Scientist: The target is the transcriptional regulator SlyA from Luteimicrobium: MTTTSASDACRRVDLGQSLGILLRRWHDAVDLALAGIPHGPRGFQVLGAVVHDAPPTQAALAESLGIDRTVMTYLLDDLVAEGLVERREAEHDRRARRVVATASGRAALRRFEDAVRVAEQSVLCGLDDDERELLQRLVRRSAHASASSPT

The starting design is a 69-residue minibinder: ESSDARMAREVSRIVYYFGVDDATAIGLFLFLDERGEDIADYSFDELREIIEENPDELREIYEEYAAEQ

Predicted structure:
Amino acid sequence: MTTTSASDACRRVDLGQSLGILLRRWHDAVDLALAGIPHGPRGFQVLGAVVHDAPPTQAALAESLGIDRTVMTYLLDDLVAEGLVERREAEHDRRARRVVATASGRAALRRFEDAVRVAEQSVLCGLDDDERELLQRLVRRSAHASASSPT
Amino acid sequence: ESSDARMAREVSRIVYYFGVDDATAIGLFLFLDERGEDIADYSFDELREIIEENPDELREIYEEYAAEQ
């Protein structure tokens, strides 16, 4: 019943199809793990940058992440509404704004980081621990290698 | 909820799933919005096809939007 036929066409695209299945599975698992933060994975990225990079201004935050200024404003409004971050102004310069994480935001970041770790492990649940570790190393190495020959 | 707030949420989803920059994602959102269509009604395959088949138009739409900001 569940017979898989390996044709020449199937063999030629097998890696790409498998990577696509895993990528879709990874996207779905991580998106679900991050459902509790506004804007999901993007909100998680922004919260992480606020906590870990302490950007000097909201404009610097948007620039560093490559996020459109209008999009960043609404994303931050939602993070503020959830109590995860707040905006502060310099004492004598109302035009300068920076974004800082609240205690709740720092705690939430740790919980979301753990949830992402668990979700990523579940994507590879068909592999044992040694196989998962090896695959992660090989994928990371391959993704960071130059795609072209020496120039 | 304002149109810009909805755009910000949908752009975040598009960037995440397709790995495109904000310019492309904003362009895609506006491309559909100008046609009176809701991006939430489209499958990932349909959105990917629009992105792949209309790169110059999406960029032009974004550039007009950015010039108005």

Where do they meet?

Colleague: The binder's first helix lies along a site that includes the target's helical residues W26, H27, R42, T70, V71 and Y74 and its loop residue H39. The second helix meets the target loop carrying I67 and D68. All the structures and binding effects we discuss are computed, not measured.

Scientist: Binder Y16, in the first helix, rests against target W26, H27 and P41 and hydrogen-bonds with H27. What does Y16W do?

Colleague: The modelled interaction gets stronger, and this mutant becomes the running best. Tryptophan keeps those neighbours and also reaches target V30, though it gives up a hydrogen bond to the H27 backbone. Binder Y17 loses its bond to target D28, and binder F44 leaves target R24. The broader ring probably compensates by covering more nonpolar surface.

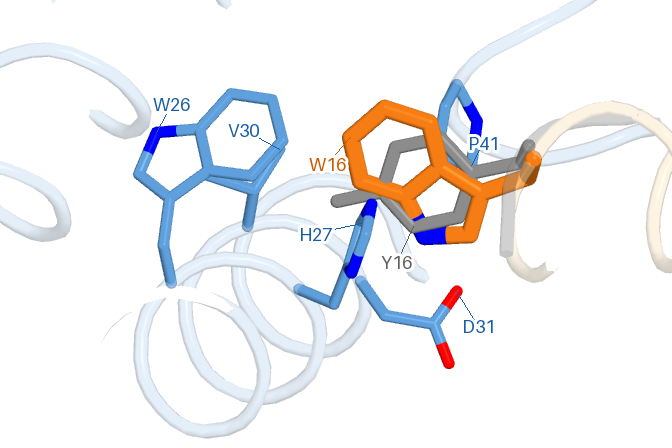
Y16W beside target W26, H27, V30, D31 and P41, with the old side chain gray, the new one orange and target residues blue. The close-ups each come from a single predicted structure, whose polar contacts are dashed; a bond that most other predictions lack is treated as absent in the text.

Scientist: Near the start of that helix, D4 lies against target T70 and Y74. What about adding D4F?

Colleague: It is predicted to be beneficial, so Y16W/D4F is now the running best. Phenylalanine touches the same residues, and its ring likely suits a threonine methyl and a tyrosine ring better than a charged carboxylate does. Elsewhere, binder Y65 gains contact with target D68, while binder Y17 loses a hydrogen bond to target D31.

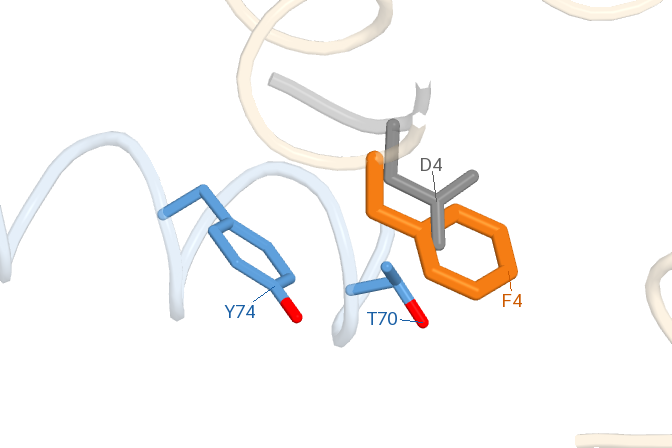
D4F with target T70 and Y74.

Scientist: D22, in the second helix, forms a salt bridge with target R42, touches I67 and D68, and hydrogen-bonds to the D68 backbone. How does D22S fare?

Colleague: Far behind the running best in the prediction. The binder can no longer be placed reliably on the target. Serine is shorter and uncharged, so it presumably cannot tie R42 and the loop together as aspartate does.

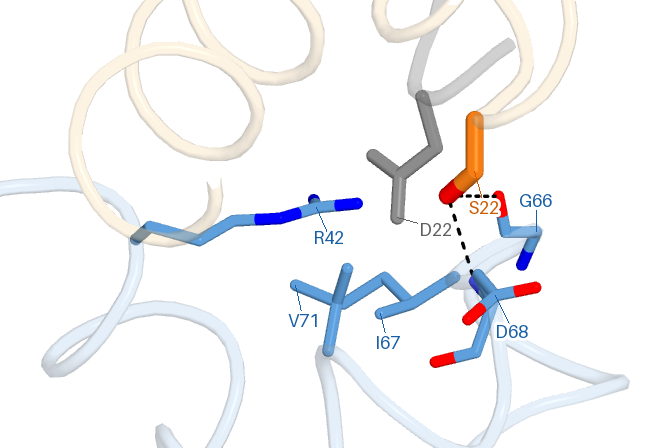
D22S with target R42, G66, I67, D68 and V71.

Scientist: M7, in the first helix, only grazes target T70 and V71. What happens with M7H?

Colleague: Predicted binding is much weaker. Histidine makes no lasting contact, and at target D68, binder Y65 drops away while binder Y62 gains a hydrogen bond. A flexible, nonpolar side chain may fit this edge better than a polar ring, though such light contact hardly explains the size of the loss.

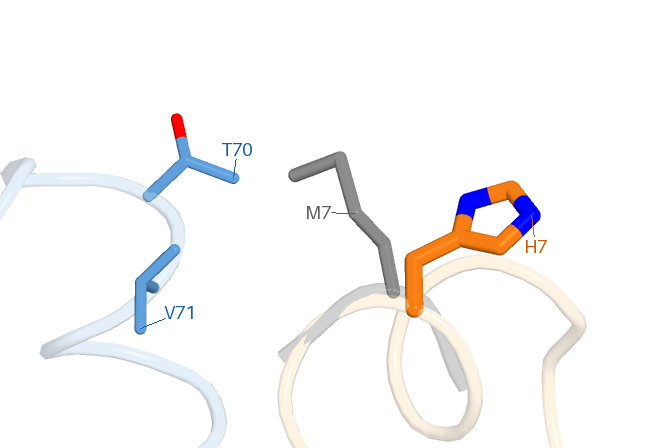
M7H with target T70 and V71.

Scientist: I39 sits in a binder loop, with no lasting target contact. And I39M?

Colleague: It is predicted to destabilize the complex. Methionine doesn't engage the target either, but the salt bridge between binder R9 and target D78 disappears. Any effect is probably indirect, perhaps through the binder's own packing.

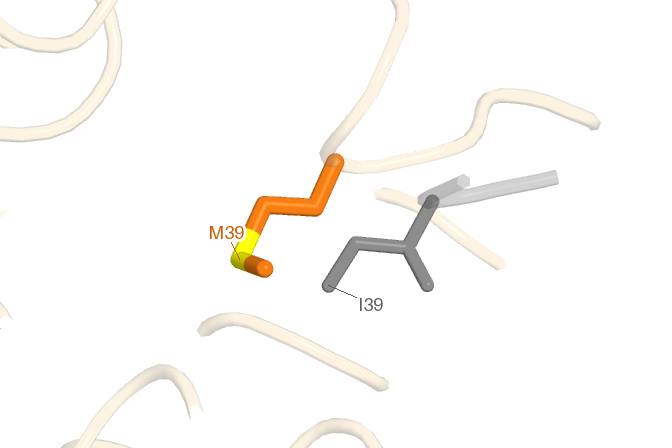
I39M, with no target residue close enough to draw.

Scientist: The binder's E68, in its fourth helix, has no regular partner on the target. What does E68A do?

Colleague: It is predicted to be neutral, so the running best stays. Alanine also stays clear of the target, which suggests this charge adds little.

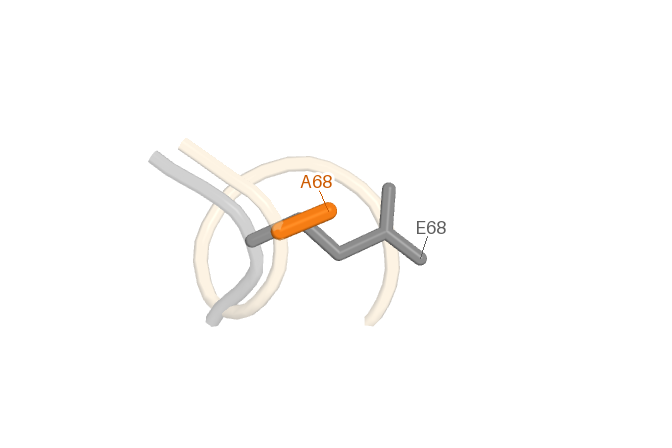
E68A, with no target residue near enough to show.

Scientist: S3, at the start of the first helix, makes no stable target contact. How about S3K?

Colleague: Predicted binding is about the same, and the mutation isn't kept. Despite its length and charge, lysine finds no steady partner.

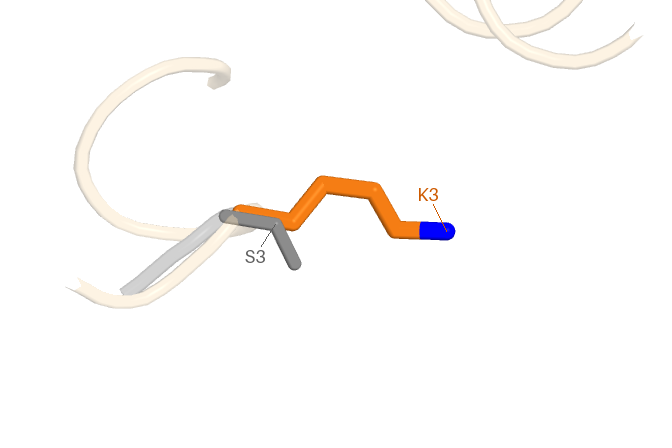
S3K, with no target residue within drawing range.

Scientist: Back to D22, which links target R42 with I67 and D68. What does D22E give?

Colleague: The modelled interaction gets much weaker, even though glutamate keeps the salt bridge and the loop contacts. Binder Y17 regains its bond to target D31, but binder R9 loses its bridge to D78, and binder S12 and I26 no longer press against target H39 and V71, respectively. The extra methylene probably shifts the binder, so length seems to matter as well as charge.

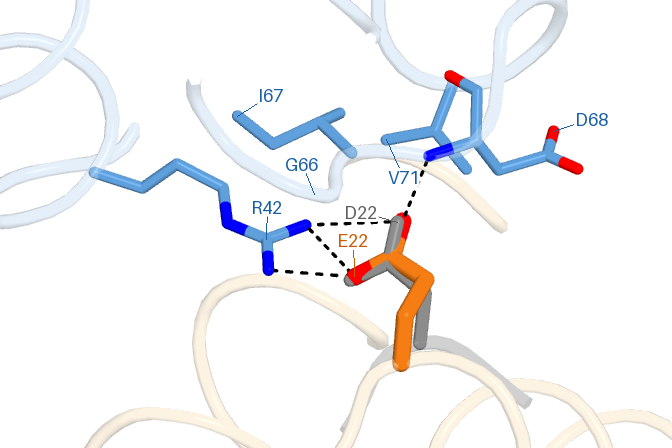
D22E with target R42, G66, I67, D68 and V71.

Scientist: F44, in the third helix, has no steady target contact in the running best. What about F44L?

Colleague: It comes out level in the prediction and isn't carried forward. Leucine also stays off the target, and presumably serves the binder about as well as the ring.

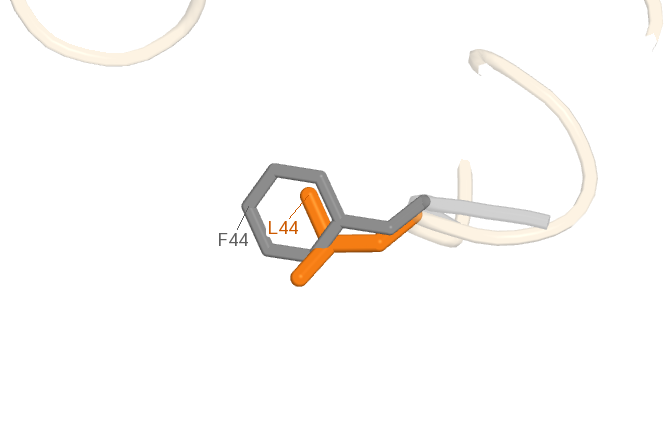
F44L, with no target residue close enough to draw.

Scientist: Y62, in the fourth helix, just brushes target D68. What does Y62L do?

Colleague: It is predicted to be strongly deleterious. Leucine has no lasting target contact, and the packing of binder S12 on target H39 and of binder I26 on target V71 is lost. The tyrosine may help hold the binder in shape for the site.

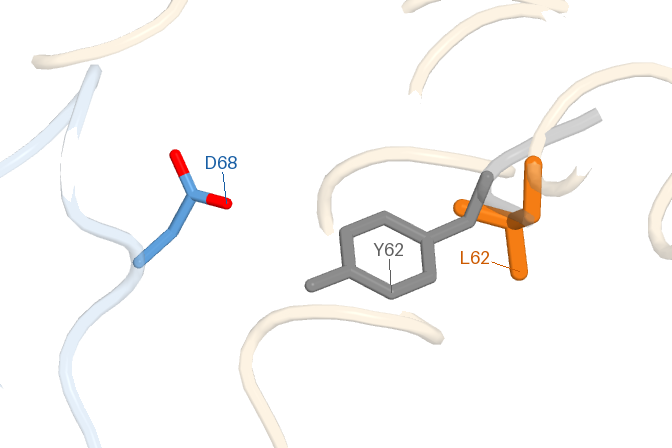
Y62L with target D68.

Scientist: S12, midway along the first helix, hydrogen-bonds to target H39 and sits against H39 and R42. And S12I?

Colleague: That mutant comes out far behind in the prediction. Isoleucine additionally touches target V71, Y74 and L75, but cannot make the hydrogen bond. Binder A8 replaces F4 against target Y74, and binder R9 loses target H39 and D78. The bulk likely displaces the helix, so a residue with more neighbours isn't necessarily better.

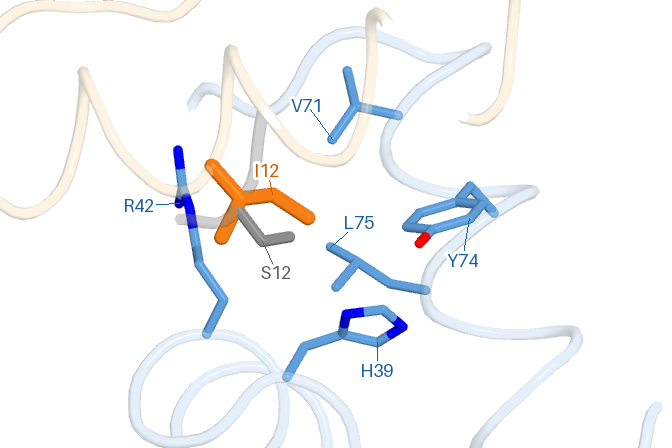
S12I with target H39, R42, V71, Y74 and L75.

Scientist: What about D22A, again at the aspartate that pairs with target R42 and the D68 backbone?

Colleague: Predicted binding is far weaker, with no dependable placement of the binder. A methyl group offers neither a salt bridge nor a hydrogen bond. Together with serine and glutamate, this suggests the position needs a negative charge at just aspartate's reach.

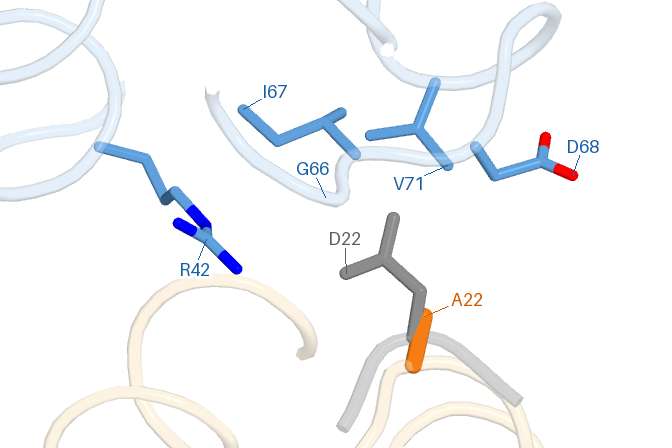
D22A with target R42, G66, I67, D68 and V71.

Scientist: I26, in the binder's second helix, nestles against target D68 and V71. How does I26E do?

Colleague: It is predicted to destabilize the complex greatly, leaving the binding arrangement uncertain. Glutamate would put a negative charge beside an aspartate and a nonpolar valine, probably a poor match for both.

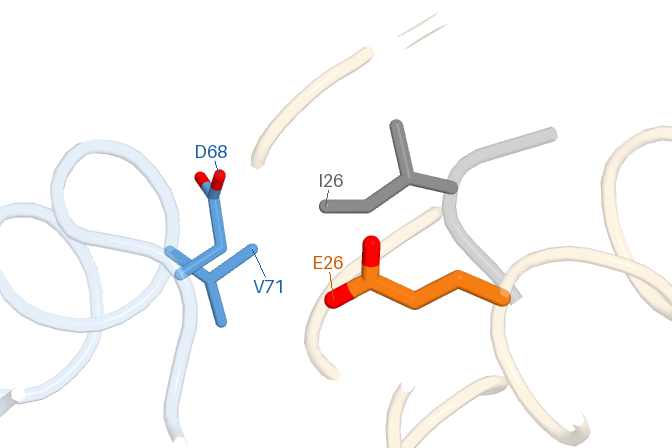
I26E with target D68 and V71.

Scientist: V11, in the first helix, touches target V71. What does V11I change?

Colleague: The modelled interaction gets weaker. Isoleucine still touches V71 but gains no partner, and binder R9 loses its bridge to target D78. The added carbon may nudge the helix in an already snug spot.

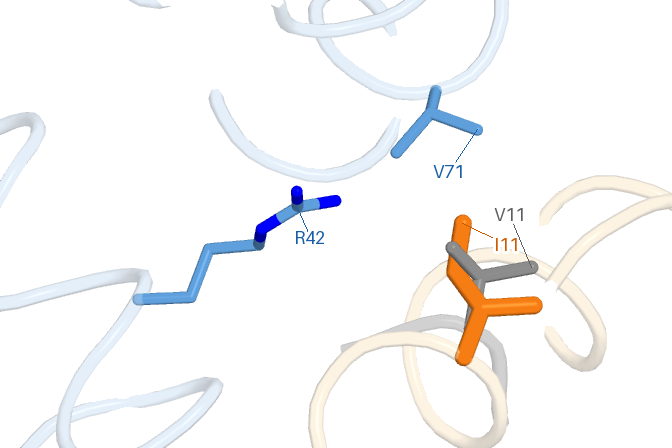
V11I with target R42 and V71.

Scientist: And I26W, at the binder isoleucine lying against target D68 and V71?

Colleague: It falls far behind in the prediction, and no trustworthy complex emerges. Tryptophan is probably too large here. With the glutamate result, that points to a space suited to a medium-sized nonpolar side chain.

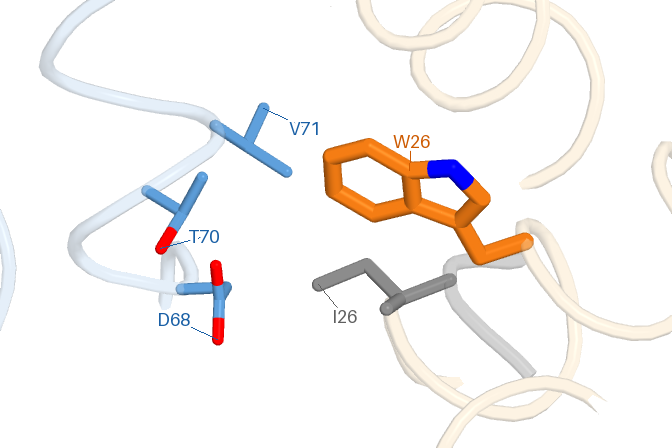
I26W with target D68, T70 and V71.

Scientist: A5, early in the first helix, rests on target Y74. What happens with A5L?

Colleague: Predicted binding is much weaker. Leucine still meets Y74 and nothing else visibly changes, so the contacts don't explain it. Crowding is one possibility.

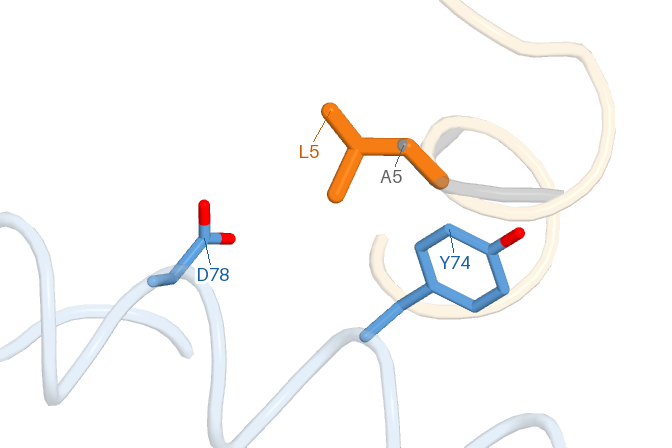
A5L with target Y74 and D78.

Scientist: V15, later in that helix, leans on target R42. What about V15S?

Colleague: It is predicted to be highly deleterious. Serine scarcely reaches R42, and the bridge from binder R9 to target D78 is lost. Valine likely supports the nonpolar stem of the arginine that binder D22 pairs with, which a small polar group does poorly.

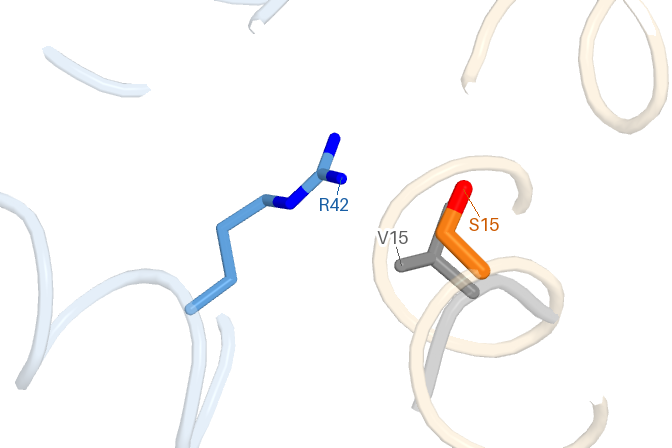
V15S with target R42.

Scientist: Binder Y62 lightly touches target D68. How does Y62D fare?

Colleague: The modelled interaction gets far weaker. Aspartate makes no steady contact, and binder R9 again loses target D78. Repulsion from D68 might contribute, but uncharged leucine also does badly, so loss of the tyrosine itself is the likelier shared cause.

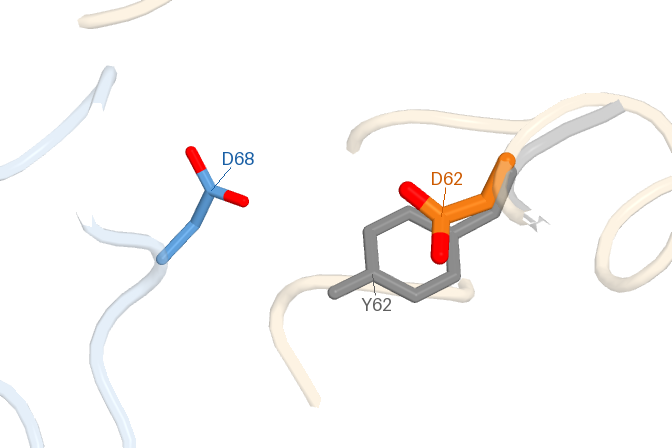
Y62D with target D68.

Scientist: A8, in the first helix, sits against target V71. What does A8F do?

Colleague: It comes out well behind in the prediction, by a large margin. The ring adds target Y74, and binder W16 and Y17 gain contacts around target H27 and D28. However, binder F4, A5 and I26 lose their contacts with target T70, Y74 and D68, respectively. The ring probably acts as a wedge where alanine lets the helix lie close.

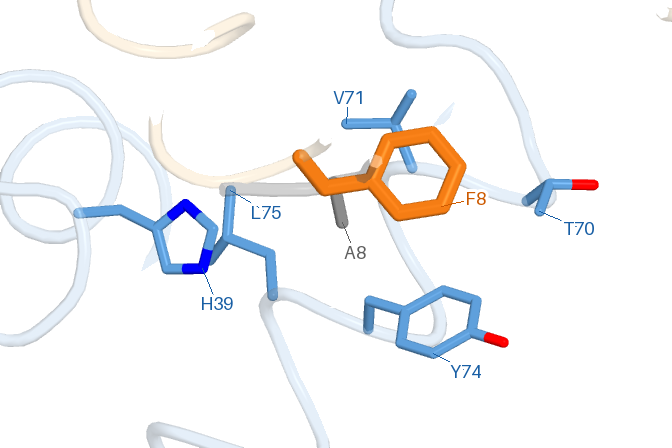
A8F with target H39, T70, V71, Y74 and L75.

Scientist: Which design is best overall?

Colleague: Y16W/D4F, whose predicted binding is far stronger than the starting design's, with a confidently modelled interface. Its sequence is: ESSFARMAREVSRIVWYFGVDDATAIGLFLFLDERGEDIADYSFDELREIIEENPDELREIYEEYAAEQ

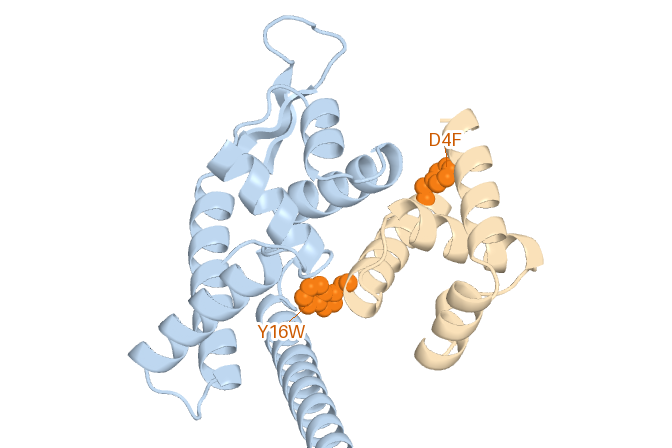
The whole final complex, with the target pale blue, the binder pale orange and the changed side chains as orange spheres.

Scientist: So what does this target want from a binder?

Colleague: The predictions favor large aromatics at both ends of the first helix: F4 against target T70 and Y74, and W16 against target W26, H27, V30, D31 and P41. Between them they favor compact residues: A5 on target Y74, A8 and V11 on V71, S12 hydrogen-bonded to H39, and V15 on R42. In the second helix they favor aspartate at 22, linking target R42 to the D68 backbone, and isoleucine at 26, against target D68 and V71.

Binder R9 pairs with target D78, and binder Y65 and Q69 hydrogen-bond around target D68 and T70, though none of these is mutated directly. M7, I39 and Y62 seem worth keeping despite little or no target contact, while binder positions 3, 44 and 68 tolerate the changes tried. The predictions argue against added bulk at 5, 8, 11 and 12, a small polar residue at 15, a change of charge or reach at 22, and an acidic or oversized side chain at 26.